Mutating a nanobody against an acyl-CoA thioesterase

The target is an acyl-CoA thioesterase from Nitrososphaerota: MPFHRHRVRVRFTETECTGVVNFINYGRWMDEALLDGLTERGLSYDRFGNLYLNGKKLDGVFMLGEYRVRMEKPSKLLDYIDVEITVDEMREKVVVFGALFKDASTGETLAKGSLTYVYVDVKLWKAASIPKELKELIVG

The starting nanobody, numbered sequentially rather than by an antibody scheme, is: QVQLQESGGGLVQAGGSLRLSCVASGRTLGNGPMVWFRQAPGKERKFVAAIFGGSTNYAESVKGRFTISRDNAKNTVHLQMNSLKPEDTAVYYCHSFDYEDEEDYWGKGTQVTVSS

Co-folded model of the target and the binder:
Amino acid sequence: MPFHRHRVRVRFTETECTGVVNFINYGRWMDEALLDGLTERGLSYDRFGNLYLNGKKLDGVFMLGEYRVRMEKPSKLLDYIDVEITVDEMREKVVVFGALFKDASTGETLAKGSLTYVYVDVKLWKAASIPKELKELIVG
Amino acid sequence: QVQLQESGGGLVQAGGSLRLSCVASGRTLGNGPMVWFRQAPGKERKFVAAIFGGSTNYAESVKGRFTISRDNAKNTVHLQMNSLKPEDTAVYYCHSFDYEDEEDYWGKGTQVTVSS
């Protein structure tokens, strides 16, 4: 089961002069889809960057270490794209989310992505173990 | 494996400047977190400054005087230390976390001594 599913419609400002989606939008789309999935589970950031789980402030935050996108087929203006987020790997201090971008009408895979997050203690600024309750919430 | 090597320490008069460097070798860390800590004699190791992606953070005692920066092409992090005070005297350690193997790496440290 995906962690989150999210549908976008390709807008004019998201295309290049060739009529296809500019690659940077895949990164934005998967980031937004991931945030929506986390928010639905009670995980949220405040405007100062503090991370909360069900209203309780955590001692750490997730910081993005890496993201990747591989474009396999073009997507075009006015296409609908389903963005599916999965939890690909849950480690002690690191979680890897996968992203799959599908043409909503055909089901074809258009692109694949990943987001690698490190859990960081906000006082020490060092990688720290992801709390058990947070791991369970993310993995489901 | 990642290996970290600090350089640039030494003896300096109060009000002076030093520039520390930390070179990472082995696996390239990219924009992963790199942190400076310091340890005064008989004291615990304390956070000084961090750089993670495009973000920086500083201990309150060094804000405005120290600047952390990164040269990804050389896999190097710098700590520019200005307006040095005797209380900045410490061994300065470079630290990184490698998200691929989930290991913490520490350099051997470089001594900074600030005379009054």
């Amino acid at each position: 089961m995906p962690f989150h599913r999210h549908r976008v419609r390709v807008r004019f400002t998201e295309t290049e002069c060739t009529g296809v989606v500019n690659f940077i939008n895949y990164g934005r789309w998967m980031d937004e889809a991931l945030l929506d999935g986390l928010t639905e589970r009670g995980l949220s950031y405040d405007r100062f960057g503090n991370l909360y789980l069900n209203g309780k402030k955590l001692d750490g935050v997730f910081m993005l270490g890496e993201y990747r996108v591989r474009m396999e087929k073009p997507s075009k203006l006015l296409d609908y794209i389903d963005v599916e987020i999965t939890v690909d790997e849950m480690r002690e201090k690191v979680v890897v989310f996968g992203a799959l971008f599908k043409d909503a009408s055909t089901g074809e895979t258009l692109a694949k992505g990943s987001l690698t997050y490190v859990y960081v203690d906000v006082k020490l600024w060092k990688a720290a173990s992801i709390p058990k309750e947070l791991k369970e919430l993310i993995v489901g | 494996q990642v290996q970290l090597q600090e350089s640039g320490g030494g003896l300096v008069q109060a009000g002076g400047s030093l520039r520390l460097s930390c070179v990472a070798s082995g696996r390239t860390l990219g924009n992963g977190p790199m942190v400076w800590f310091r340890q005064a004699p008989g004291k615990e190791r304390k956070f000084v400054a961090a750089i993670f992606g495009g973000s920086t953070n500083y201990a309150e005692s060094v804000k405005g005087r120290f600047t952390i920066s990164r040269d990804n092409a050389k896999n190097t992090v710098h700590l520019q230390m200005n307006s040095l005070k005797p209380e900045d005297t410490a061994v300065y350690y470079c630290h990184s976390f490698d998200y691929e193997d989930e290991e913490d790496y520490w350099g051997k440290g470089t001594q900074v001594t600030v005379s009054s």

All structures and binding effects described here, however plausible, come from computation and have not been measured.

The starting nanobody serves as the first parent, and the first variant carries V35W in CDR1, where valine only grazes target W125. Predicted binding is reduced. The variant has no reliable pose, so the cause is uncertain, but tryptophan may be too large for the space around this valine.

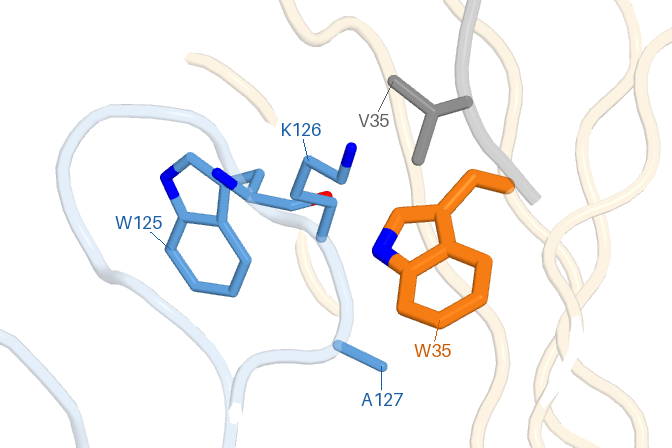
V35W beside target W125, K126 and A127, with the old side chain gray, the new one orange and target residues blue. Dashes in these pictures mark polar contacts in a single prediction; only those that persist from model to model count as bonds in the text.

F52L alters a CDR2 phenylalanine that lies against target M63, L64, G65, V118, V120 and W125. The mutation is predicted to impair binding severely. No dependable complex emerges. In this parent, the smaller leucine probably leaves part of a broad nonpolar patch uncovered.

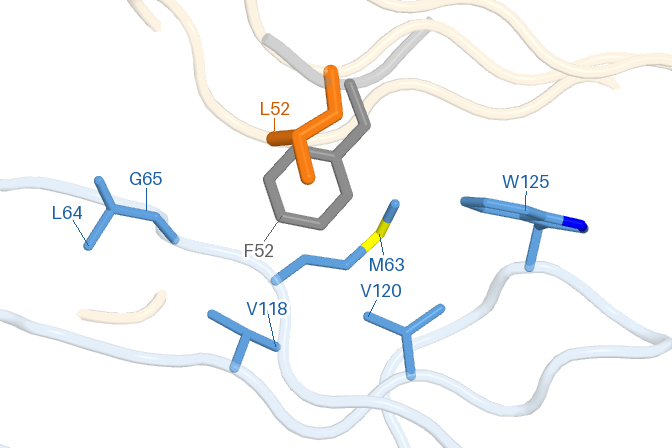
F52L with target M63, L64, G65, V118, V120 and W125.

In CDR3, E102W replaces a glutamate that rests against target R91 and V94, forms a salt bridge with R91 and hydrogen bonds to the K93 backbone, close to the like charge of target E92. This variant scores far below the parent and cannot be placed with confidence. Any relief from charge repulsion seems to be outweighed by the loss of the carboxylate's favorable interactions.

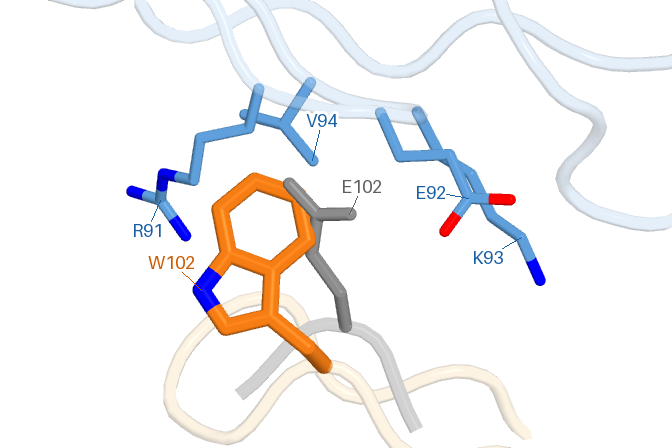
E102W, overlaid on the parent's pose, with target R91, E92, K93 and V94.

Y99R+E102N changes the same glutamate along with a CDR3 tyrosine. Y99 contacts target G65, E66, T116 and V118, hydrogen bonds to E66 and makes a backbone hydrogen bond to R91. The pair is computed to be highly unfavorable, and its binding mode is unresolved. Removing a negative charge and adding a positive one near target R91 and K93 could be costly, although the two effects cannot be separated here.

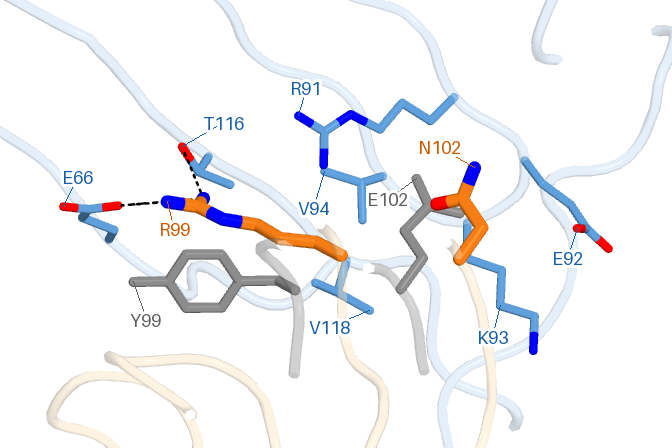
Y99R+E102N among target E66, R91, K93, V94 and V118.

F52I puts a beta-branched side chain in place of the ring that spans the target from M63 to W125. The variant underperforms the parent in silico. Its pose is uncertain, but isoleucine, like leucine, presumably covers less of the patch.

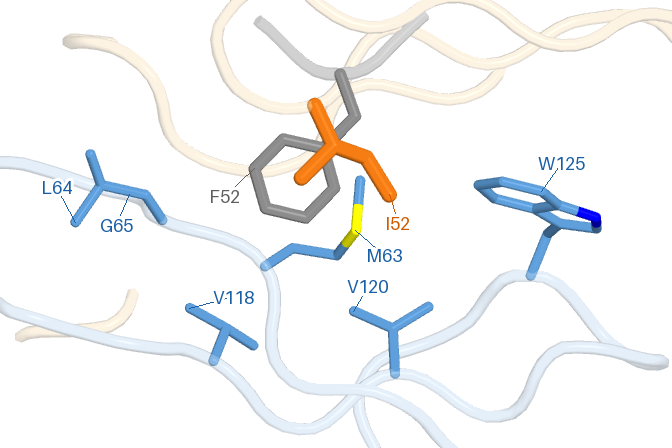
F52I with target M63, L64, G65, V118, V120 and W125.

D104N turns the CDR3 aspartate that forms a salt bridge with target K93 into an amide. Predicted binding is greatly reduced, and no trustworthy pose remains. Because asparagine has nearly the same shape as aspartate, the charge is probably what matters.

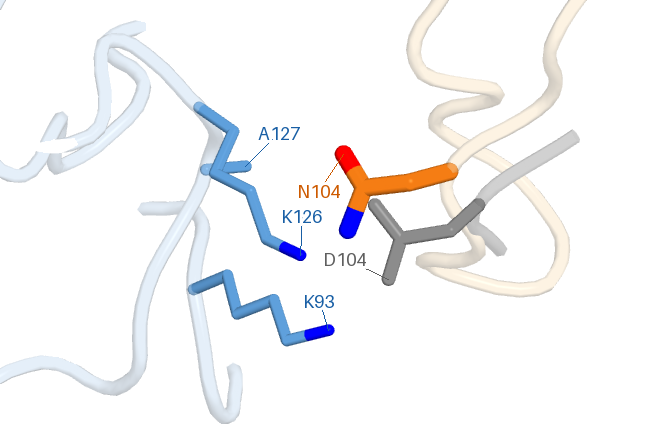
D104N near target K93, K126 and A127.

F52M+Y99F exchanges the ring on the target's nonpolar patch for a flexible chain and removes the hydroxyl from the tyrosine that hydrogen bonds to target E66. The combination scores below the parent. Without a credible pose or a test of each mutation alone, the loss cannot be assigned to either.

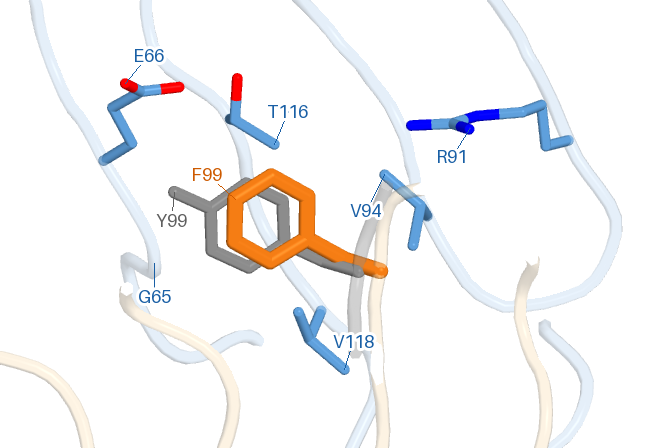
Y99F with target G65, E66, R91, V94, T116 and V118.

P33F+Y99I, also made on the starting sequence, replaces a CDR1 proline that has no consistent target contact and the tyrosine that reaches target E66 and T116. Predicted binding is greatly improved, and this variant becomes the parent. F33 settles against target V120, W125 and K126. I99 touches target G65, V94 and V118 and keeps the backbone hydrogen bond to R91, while giving up E66 and T116. Binder H95 loses contact with target K126, and binder F52 no longer lies against V120 or W125. Burying a new ring on nonpolar surface is a plausible source of the gain, but isoleucine also suits the target's valines, so neither mutation can take sole credit.

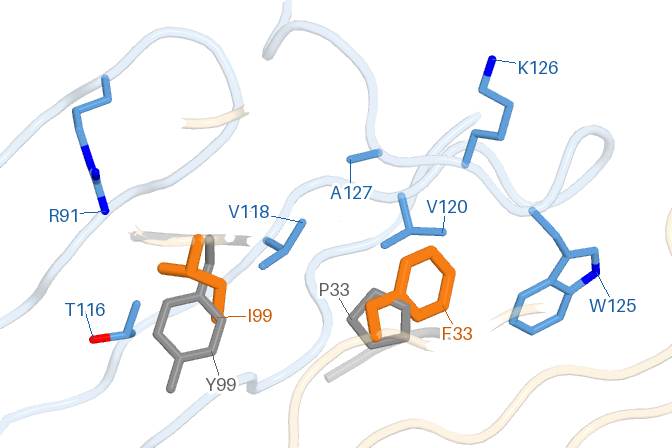
P33F+Y99I with target R91, V118, V120, W125 and K126.

On the new parent, E102Y replaces the glutamate that contacts target R91, K93 and V94, still with its salt bridge and its hydrogen bond to the K93 backbone. The mutation is computed to be strongly unfavorable. No convincing pose is found; as with tryptophan, an aromatic ring seems unable to stand in for the carboxylate.

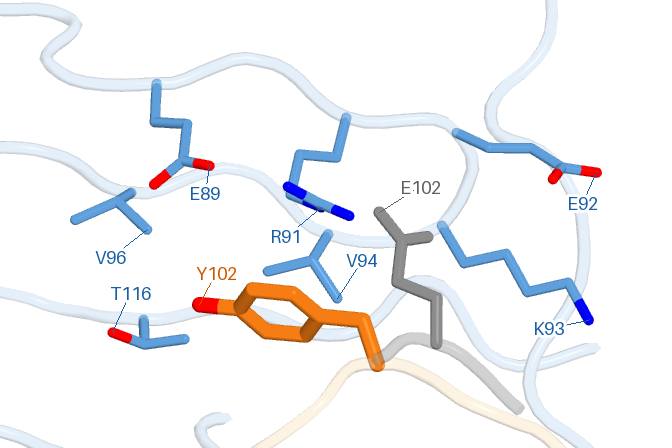
E102Y among target residues including R91, E92, K93 and V94.

A50M+F52V enlarges one CDR2 residue and shrinks another. In the parent, A50 touches target W125, while F52 covers target M63, L64, G65 and V118. Predicted binding is essentially unchanged, and the parent is retained. M50 reaches both M63 and W125, whereas V52 keeps only M63. Binder F33 gains target V118 and A127 but leaves W125. The added contacts may roughly offset those lost.

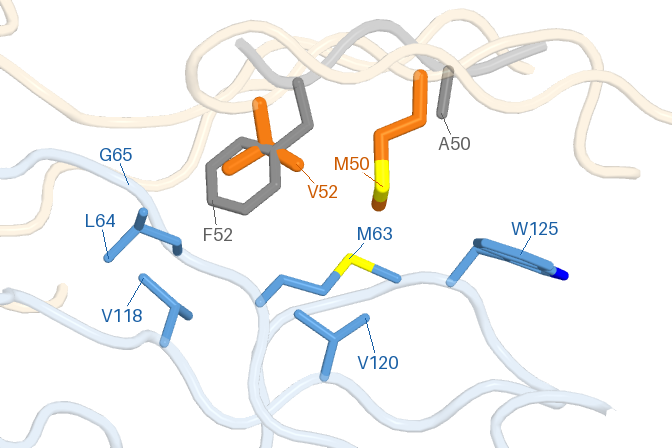
A50M+F52V with target M63, L64, G65, V118, V120 and W125.

N31E+F97W changes a CDR1 asparagine that brushes target G65 and E66, and a CDR3 phenylalanine seated against target K93, V94, V118 and A127. In silico, the variant underperforms the parent by a wide margin. E31 makes no lasting contact, while W97 keeps the phenylalanine's partners. Elsewhere, binder F47 gains target L124 and binder H95 regains K126, but the binder's F52 loses V118, its I99 loses V94 and its E100 loses a backbone hydrogen bond to R91. The larger ring may displace its neighbors, or target E66 may repel the new glutamate.

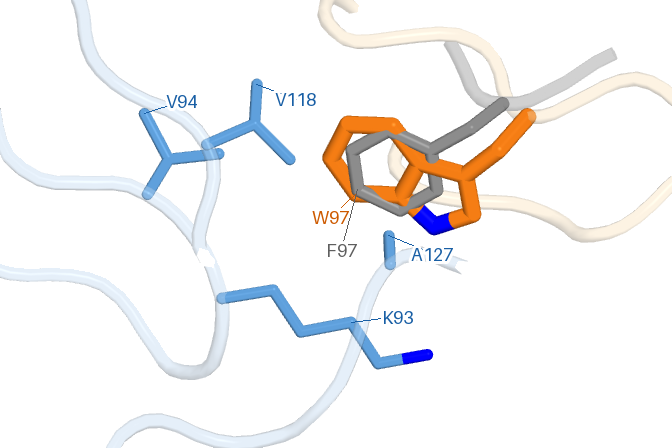
F97W against target K93, V94, V118 and A127.

V35F+F97I adds a ring at the valine bordering target W125 and removes the one that meets target K93, V94, V118 and A127. Together the mutations are predicted to impair binding sharply. The complex is poorly defined, so crowding at binder position 35 and a cavity at 97 both remain possible explanations.

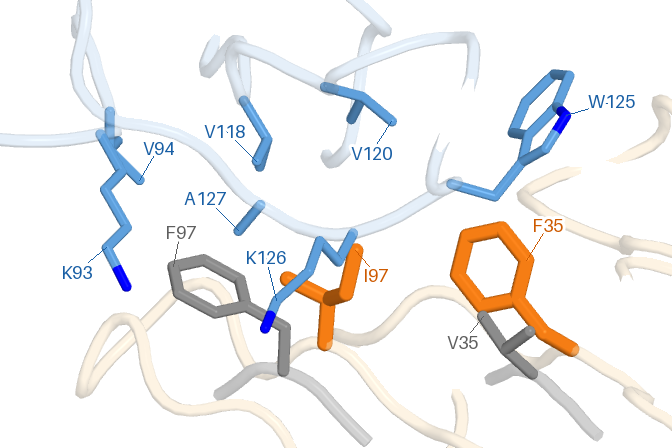
V35F+F97I with target K93, V94, V118, W125 and A127.

E102N, now on its own, substitutes a shorter, neutral side chain for the glutamate paired with target R91. The variant scores far below the parent and has no reliable pose. A small polar residue thus fares as poorly as the aromatics, which suggests that this position needs glutamate's charge, and perhaps its reach.

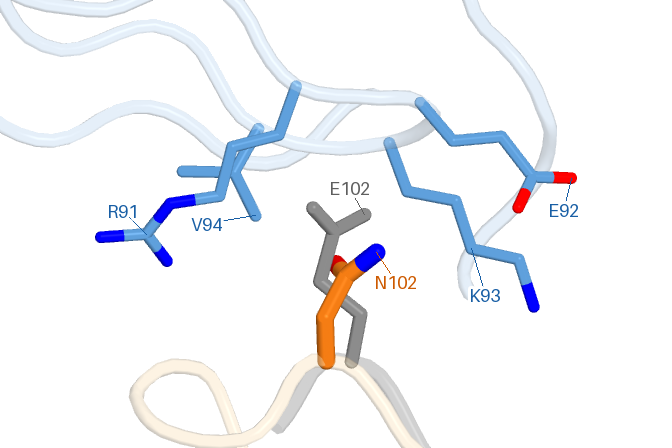
E102N with target R91, E92, K93 and V94.

L29I alters a CDR1 leucine that makes no persistent contact with the target. Predicted binding is about the same, and the mutation is not carried forward. Isoleucine also stays clear of the target, which probably explains why this conservative exchange matters so little.

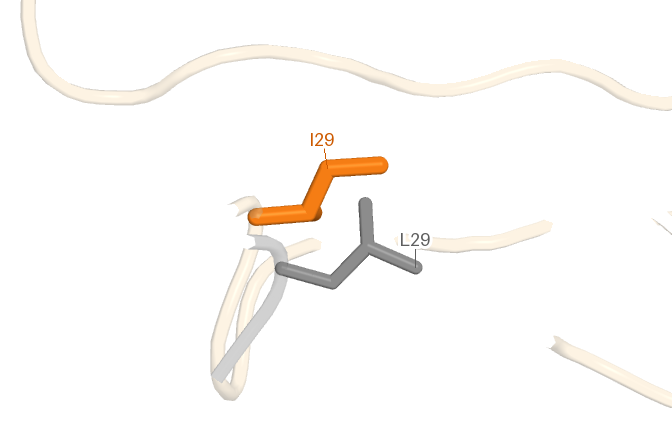
L29I, with no target residue near enough to be drawn.

F52L is now made on the parent carrying P33F+Y99I, where F52 contacts target M63, L64, G65 and V118. The mutation is predicted to improve binding, and the variant becomes the parent. L52 keeps all of those contacts, binder F33 extends to target A127, and binder H95 returns to target K126. The same mutation was computed to be very unfavorable in the starting nanobody, where F52 also covered target V120 and W125. With F33 now on that surface, leucine is probably large enough, and it may give its neighbors room to settle. A mutation's effect can therefore reverse when the residues around it change.

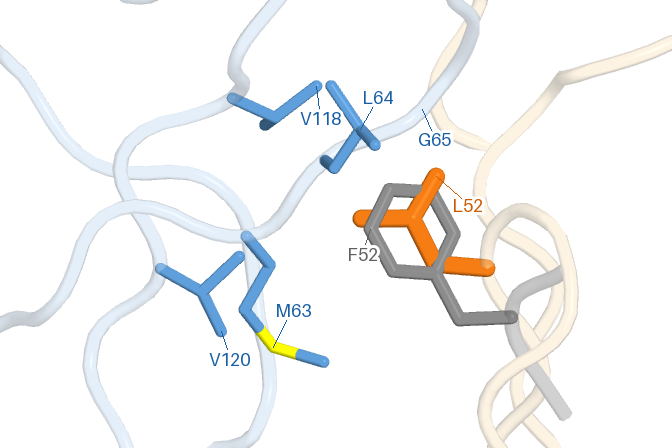
F52L with target M63, L64, G65, V118 and V120.

The best design overall carries P33F+F52L+Y99I, scores far above the start and has a confidently predicted interface: QVQLQESGGGLVQAGGSLRLSCVASGRTLGNGFMVWFRQAPGKERKFVAAILGGSTNYAESVKGRFTISRDNAKNTVHLQMNSLKPEDTAVYYCHSFDIEDEEDYWGKGTQVTVSS

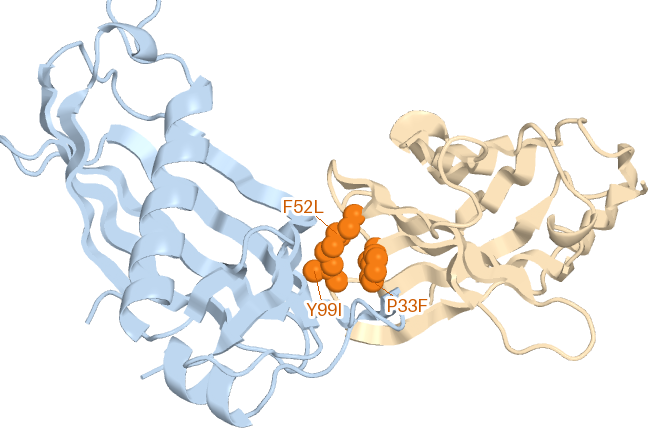
The final complex, with the target pale blue, the binder pale orange and the side chains changed by P33F+F52L+Y99I as orange spheres.

Against this target, the predictions favor a nonpolar binding surface with acidic residues beside it. Binder F33 covers target V120, W125, K126 and A127, while binder F97 and I99 share target V94 and V118. Binder position 52 suits a hydrophobic side chain over target M63 to G65: phenylalanine in the starting context, but leucine once P33F+Y99I is present. The binder's F47, A50 and N57 surround target W125, and its F37 and H95 meet target K126. In CDR3, the predictions favor keeping E102 and D104 for their salt bridges to target R91 and K93, alongside the backbone hydrogen bonds from binder positions 99 and 100 to R91.

The changes to avoid, by the same predictions, are neutralizing either acid, placing a large ring at binder position 35, and shrinking position 52 before another residue covers target V120. F97 is also best left alone, although its replacements were tested only together with other mutations.